# Fitting a minibinder to aminodeoxychorismate lyase

An arginine near the end of a helix marks this site on aminodeoxychorismate lyase from Bacillaceae, offering both a positive charge and a long side chain to lean against. The rest of the helix mixes charged and nonpolar residues.

Target: MYLYVNGSFMKEEDVRLSPFDHGFLYGLGLFETFRTYEGHPFLLDDHFQRLHESAEEMNIKLPPYSRLRTSVIIKELLRLNGLNDGYFRWNISAGERGIGLTTETYEEPVTIVFVKPLPQSMPDQKKASTLTLRRNNPEGAYRLKSHHYLNNILGKRELGNAPGEEGIFLTEDGFLSEGIVSNLFWVKNGGMYTPDLTCGCLNGITRQFVRASAVKEQIPVNEGRFPLEEALQADEVFVTNAIQEAVAVNEWDGQLFPGRDGALYKQIKEKFNKYTPGLWTRNELN

Starting 66-residue minibinder: MDDDDDDDDLFDFLRSLLFAGRHHHSRGELEAIISAIVQAILNSEDDDEGEEFYRLYNAYMRLLRQ

Computed backbone of the complex, before any changes:
Amino acid sequence: MYLYVNGSFMKEEDVRLSPFDHGFLYGLGLFETFRTYEGHPFLLDDHFQRLHESAEEMNIKLPPYSRLRTSVIIKELLRLNGLNDGYFRWNISAGERGIGLTTETYEEPVTIVFVKPLPQSMPDQKKASTLTLRRNNPEGAYRLKSHHYLNNILGKRELGNAPGEEGIFLTEDGFLSEGIVSNLFWVKNGGMYTPDLTCGCLNGITRQFVRASAVKEQIPVNEGRFPLEEALQADEVFVTNAIQEAVAVNEWDGQLFPGRDGALYKQIKEKFNKYTPGLWTRNELN
Amino acid sequence: MDDDDDDDDLFDFLRSLLFAGRHHHSRGELEAIISAIVQAILNSEDDDEGEEFYRLYNAYMRLLRQ
């Protein structure tokens, strides 16, 4: 497979990384995960806005991105790898600063863009289980999509080899947070609910799109701190991420839900069908 | 081609070569040209210049896909 590495396209076996990169030494790195639809990188402006805000928080100096340059990188990776569409990981490592913590700005980050084929089929429903492991608190004011994935890996280990299942984190004080790789939504009496960011969940780009789409459809959207029991008593439950879009939950801790047959779930899926081929930002929703 | 050449000279050359048509391009030649255009876009600091190369990119990609 060909990768993009700091201005160059090279085969994966030719890539060399510095052992003095603080992404390796201290986990100081960020990433965005997205997919293309007919070559179009859905919501890429929103992904890169979050990436740049997170880089600023980590004192990593990123150049400004343009749609032109980033589109060309994505299209060239698709061409070089013989793909019509792909699953992309746009990865930033902080770069070299020697051994030891520093307060200096990381002026020379390493950008690596990975691509792989999309799965032949995407699930439209899955099961959920509440994890006993809690979601840790963000290290700063909000959750970064950083390389610090030990909490997620341990959650995945608790879930076990359970294909077609998502683990749901609670906060340390017992409120709903997010899935291992997804944001959580539920529907009650025609209103849509999702944990607010004080629950330590990622402000997912797909989460933002779903919320904005609901507003355009005049569906009430409620964010807050909610106990598990409110979601278990919901009319519909679904989870979101940038690769799988929205995936309905048909069973959670033994509680049954409509799954893919949920009315608001279907309404939200229609918004993906309409916008995935061409939308750059949720701010351009009609 | 000298690596110090102006990007405008490269653009004019590749634009002129485009109008030579498919009859003058093997698949390998098209891929090499496309790779060169991608590097010109990535090395461009002027968005207007990058956009001109992007139009060339699209034109050569159409030839490759025929």

All structures and binding effects here are computed, and confirming them would take experiments.

That arginine, the target's Arg79, initially meets binder residues Ile34 and Ser35 from helix 2, and Met61 and Leu64 from helix 3. The binder's Val38, Ile41, Leu42 and Tyr54 cover a nonpolar target patch comprising Phe9, Leu68, Val72 and Ile73.

## E31Q + M61K

Q: What happens with glutamine at 31 in helix 2 and lysine at 61 in helix 3?

A: Predicted binding is weaker, so the starting design remains the current lead. Met61 rests against the target's Arg79, whereas lysine finds no lasting contact, perhaps because like charges repel. Position 31 only grazes Arg79 either way.

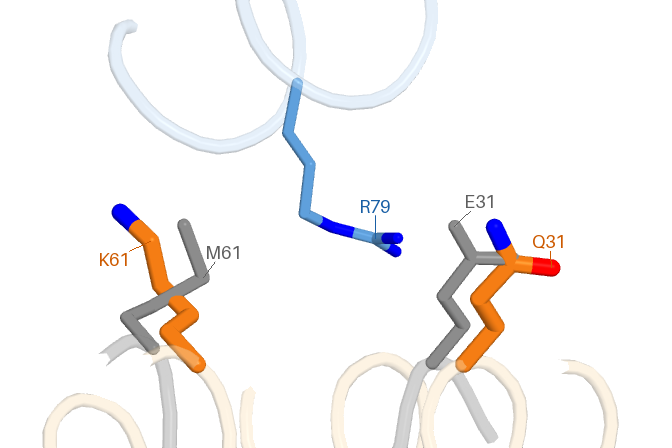
M61K and E31Q beside target Arg79, with old side chains gray, new ones orange and target residues blue. Each close-up shows one of several predicted models, with close polar atoms joined by dashes; the text goes by what most predictions agree on, which may be fewer bonds.

## D47E + G50A + Y57F

Q: How do three conservative mutations in helix 3 fare?

A: The modelled interface improves, and this variant becomes the current lead. Asp47 merely brushes the target's Leu68, but the longer Glu47 forms a salt bridge with Arg69. Ala50 stays marginal, and Phe57 keeps tyrosine's contact with target Lys75. Elsewhere, the binder gains a salt bridge from Glu31 to Arg79 and a hydrogen bond from Asn58 to Lys75. These pairings plausibly outweigh lost contacts with target Leu68 and Arg69, though no single mutation can be credited.

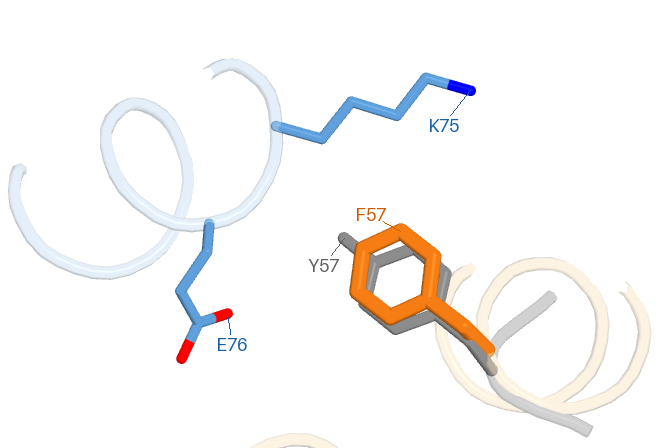
Y57F beside target Lys75 and Glu76.

## V38P + E51N + M61Y

Q: What follows from proline in helix 2, with asparagine and tyrosine in helix 3?

A: Predicted affinity decreases sharply. Unlike valine, Pro38 misses the target's Phe9 and Val72, keeping only Glu76. Asn51 and Tyr61 retain their predecessors' contacts. Proline lacks a backbone amide hydrogen and may distort the helix.

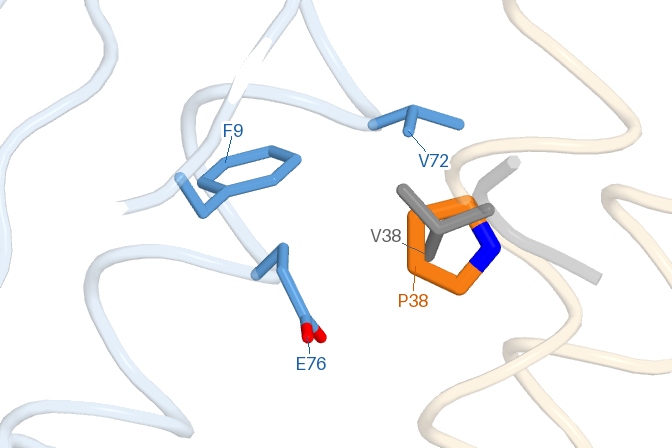
V38P with target Phe9, Val72 and Glu76.

## V38A + I41V

Q: What if two nonpolar side chains in helix 2 shrink?

A: Predicted affinity increases, and both mutations are carried forward. Ala38 also keeps only the target's Glu76, while Val41 still meets Val72. The binder gains hydrogen bonds from Ser35 to Glu76 and from Gln39 to the Gly7 backbone, and its Leu42 settles against Arg69. Smaller side chains may let the helix sit closer.

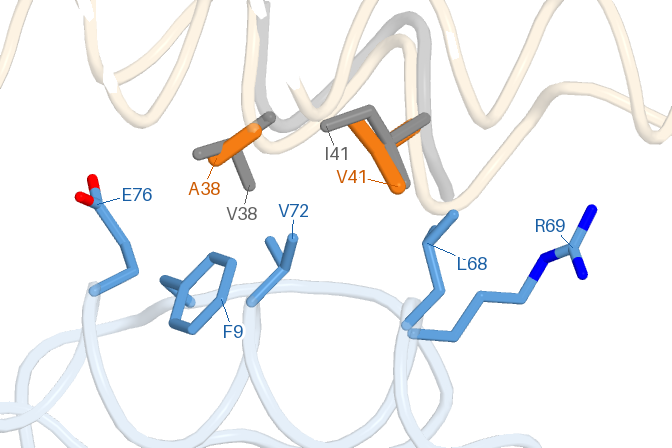
V38A and I41V with target Phe9, Leu68, Arg69, Val72 and Glu76.

## I34A + E51Q + F57L

Q: How does the binder respond to trimming positions 34 and 57 and neutralizing 51?

A: The modelled interface deteriorates. In the current lead, Phe57 spans the target's Val72, Lys75 and Glu76, but leucine reaches only Val72. Ala34 and Gln51 keep their partners, although the binder's Glu31 loses its salt bridge. Either loss could contribute.

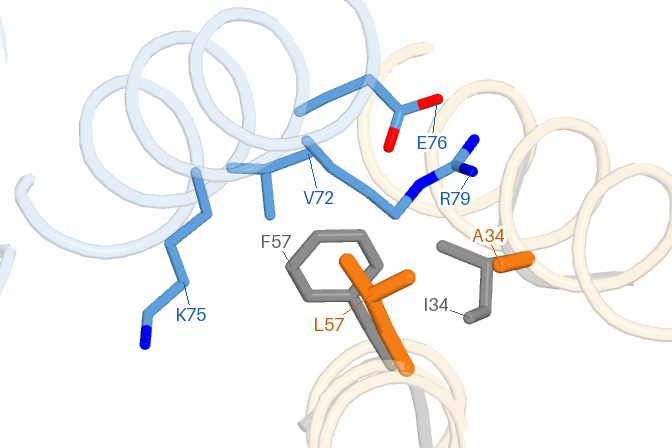
F57L and I34A with target Val72, Lys75, Glu76 and Arg79.

## E47Q + F57K

Q: Suppose helix 3 loses a negative charge and gains a positive one?

A: Predicted binding is much weaker. Gln47 gives up the salt bridge to target Arg69. Lys57 pairs with target Glu76, but the ring's broad packing disappears, as do the polar links from the binder's Glu31 and Asn58. The new ion pair apparently cannot compensate.

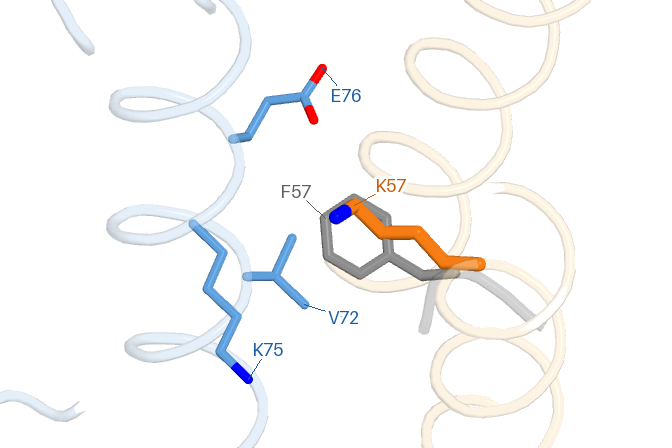
F57K with target Val72, Lys75 and Glu76.

## G21H + E31R + E49L

Q: What comes of reversing the charge at 31, alongside mutations in a loop and helix 3?

A: This variant is predicted to diminish binding. Glu31's salt bridge with target Arg79 gives way to two arginines close together, a likely source of repulsion. Positions 21 and 49 have no stable target contact before or after.

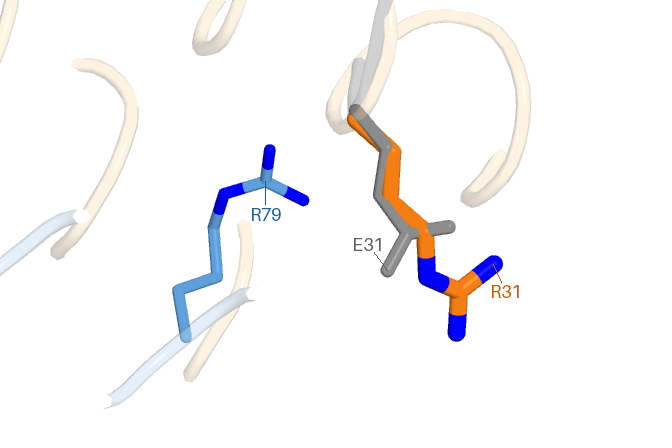
E31R beside target Arg79.

## Y54M + N58R + M61Y

Q: What happens when three successive turns of helix 3 change?

A: The modelled interface deteriorates badly. Met54 retains the target's Leu68 and Val72, but loses tyrosine's contact with Ser71 and hydrogen bond to Lys75. Arg58 also lets go of Lys75, while Tyr61 stays against target Arg79. Leaving the lysine without these partners may be costly, though the binder's Glu31 salt bridge disappears too.

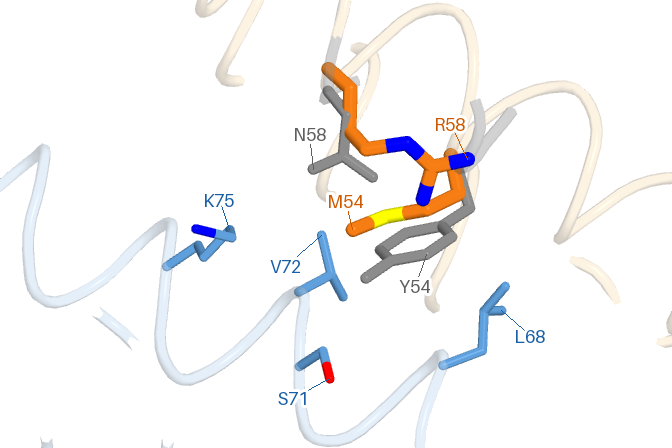
Y54M and N58R with target Leu68, Ser71, Val72 and Lys75.

## F57R

Q: How does arginine at 57 perform on its own?

A: Predicted affinity is far lower. Arg57 lies against the target's Lys75 and forms a salt bridge with Glu76, but it also approaches Arg79, and the binder's Asn58 loses its hydrogen bond. With positive residues flanking that glutamate, a neutral ring seems to suit this spot better than either arginine or lysine.

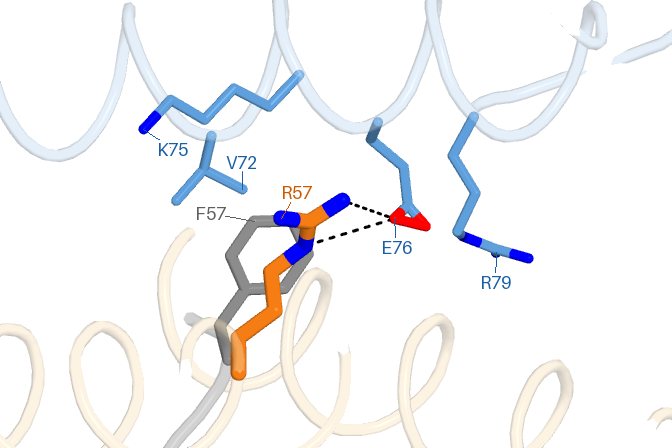
F57R with target Val72, Lys75, Glu76 and Arg79.

## A38S + E47N

Q: What do small polar residues do at 38 and 47?

A: They are predicted to diminish binding greatly. Ser38 touches target Glu76 as alanine does, while Asn47 only skims Arg69. Losing that salt bridge is a likely cause, consistent with the Gln47 variant, but serine's weaker helix preference could also matter.

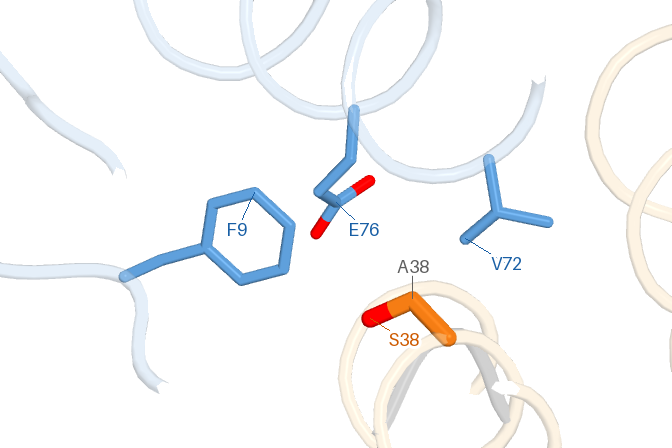
A38S with target Phe9, Val72 and Glu76.

## D7I

Q: What if isoleucine interrupts the acidic stretch in helix 1?

A: Predicted binding is stronger, and Ile7 joins the current lead. Neither residue has a steady target contact, and the binder's Leu64 slips away from Arg79, so the contacts do not explain the gain.

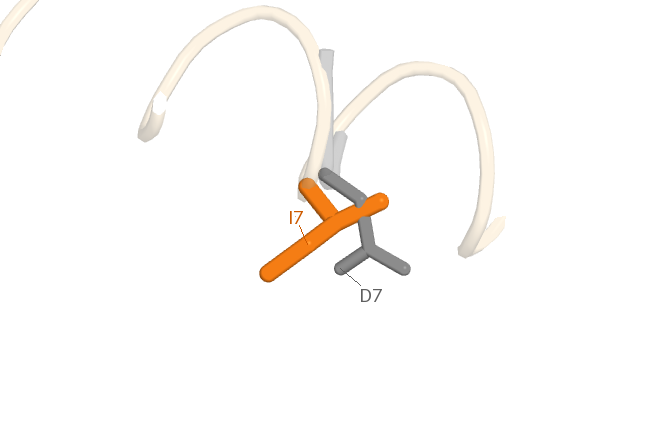
D7I, with no target residue near enough to draw.

## S44V + E45K

Q: How do valine and lysine fare in the loop between helices 2 and 3?

A: Predicted affinity is essentially unchanged, and neither is kept. Position 44 holds target Arg69 through a backbone hydrogen bond, which survives the swap. Lys45 brushes Arg69, where glutamate has no lasting contact.

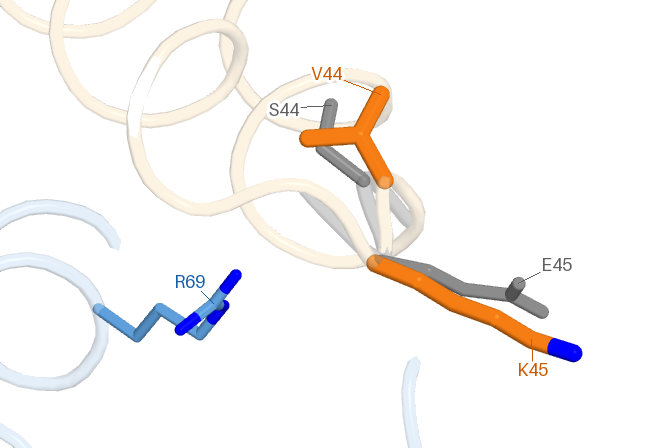
S44V and E45K beside target Arg69.

## L64F

Q: What does an aromatic ring do near the end of helix 3?

A: Predicted binding stays level, so leucine remains. Phe64 meets target Arg79 more fully, but the binder's Tyr54 loses its hydrogen bond to Lys75. The effects may cancel.

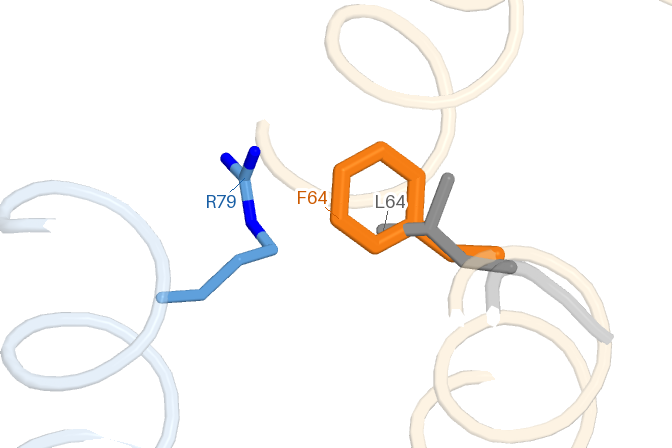
L64F beside target Arg79.

## H24S + S44V

Q: What if Val44 comes with serine in the other loop?

A: The variant roughly matches the current lead in predicted affinity and is set aside. Position 24 engages nothing on the target either way, and Val44 preserves the backbone bond to target Arg69.

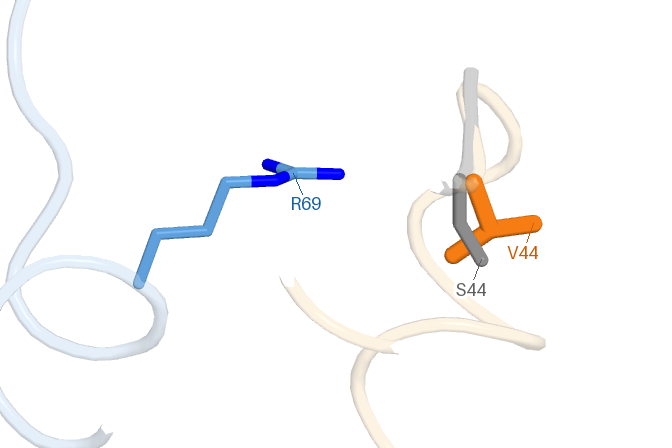
S44V beside target Arg69.

## M1F + E31R

Q: How does Arg31 fare with phenylalanine at the amino terminus?

A: Predicted affinity decreases. Position 1 stays off the interface, while Arg31 again replaces a salt bridge with like charge beside target Arg79. The recurrence points to repulsion, although neither variant isolates E31R.

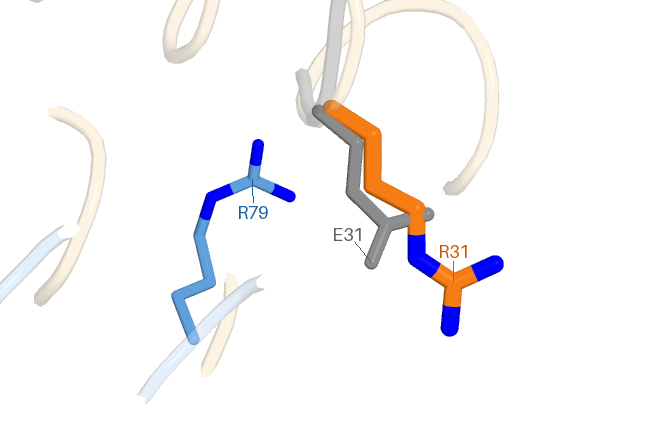
E31R next to target Arg79.

## A20R

Q: What follows from adding a positive charge to helix 1?

A: Predicted binding hardly moves, and alanine stays. Neither side chain makes a stable target contact, which fits the outcome.

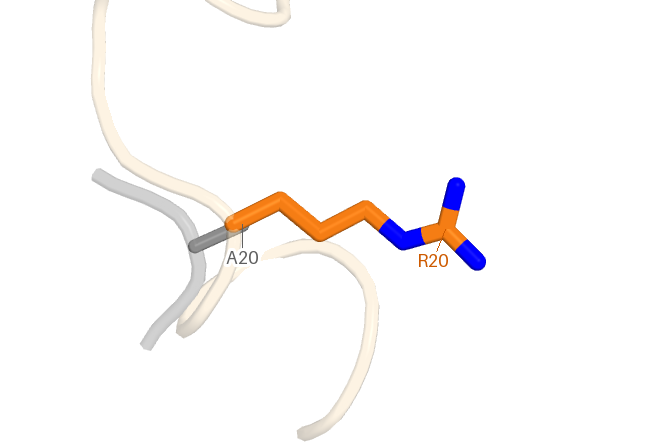
A20R, with no target residue within drawing range.

## S44V

Q: What does this loop mutation do alone?

A: Predicted affinity is about the same, and the current lead stands. The backbone bond to target Arg69 persists, suggesting that serine and valine serve equally here. The binder's Val41 adds a backbone bond to Arg69, while Leu42 loses touch with target Tyr4.

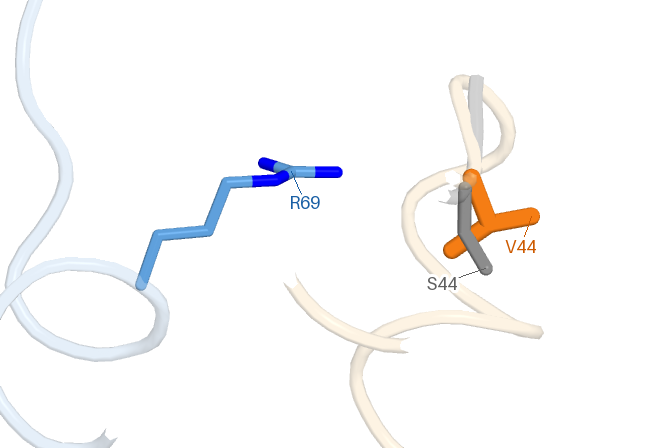
S44V with target Arg69.

## What this target wants

The best design carries D7I + V38A + I41V + D47E + G50A + Y57F. Its predicted binding is far stronger than the starting design's, and its interface is modelled with confidence.

Final design: MDDDDDIDDLFDFLRSLLFAGRHHHSRGELEAIISAIAQAVLNSEDEDEAEEFYRLFNAYMRLLRQ

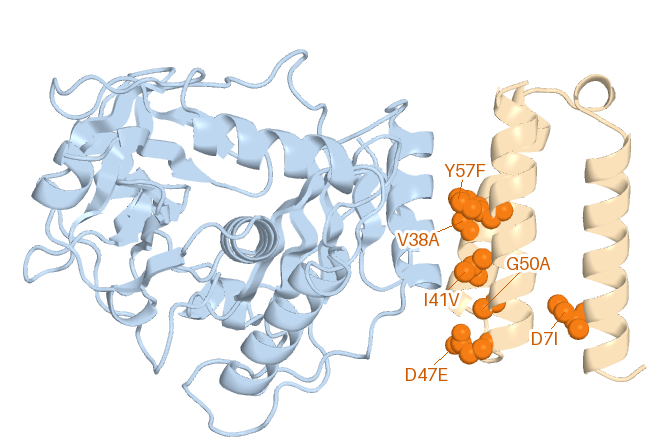
The final complex, with the target pale blue, the binder pale orange and side chains that differ from the start as orange spheres.

The predictions favor glutamates at binder positions 31 and 47, pairing with the target's Arg79 and Arg69. Between them, they favor Phe57 against target Lys75 and Glu76, Tyr54 over Leu68, Ser71 and Val72, and hydrogen bonds to Lys75 from both Tyr54 and Asn58.

On helix 2, compact Ala38 and Val41 are favored as a pair, with Ser35 and Gln39 supplying hydrogen bonds and Leu42 covering the target's Tyr4, Phe9 and Ile73. The binder's nonpolar Ile34 and Met61 rest against Arg79, while positions 44 and 64 tolerate the alternatives tried.

The predictions argue most directly against positive charge at 57. Combined variants also caution against positive charge at 31 or 61, proline within helix 2, and removing the acid at 47 or the hydrogen-bond partners of the target's Lys75.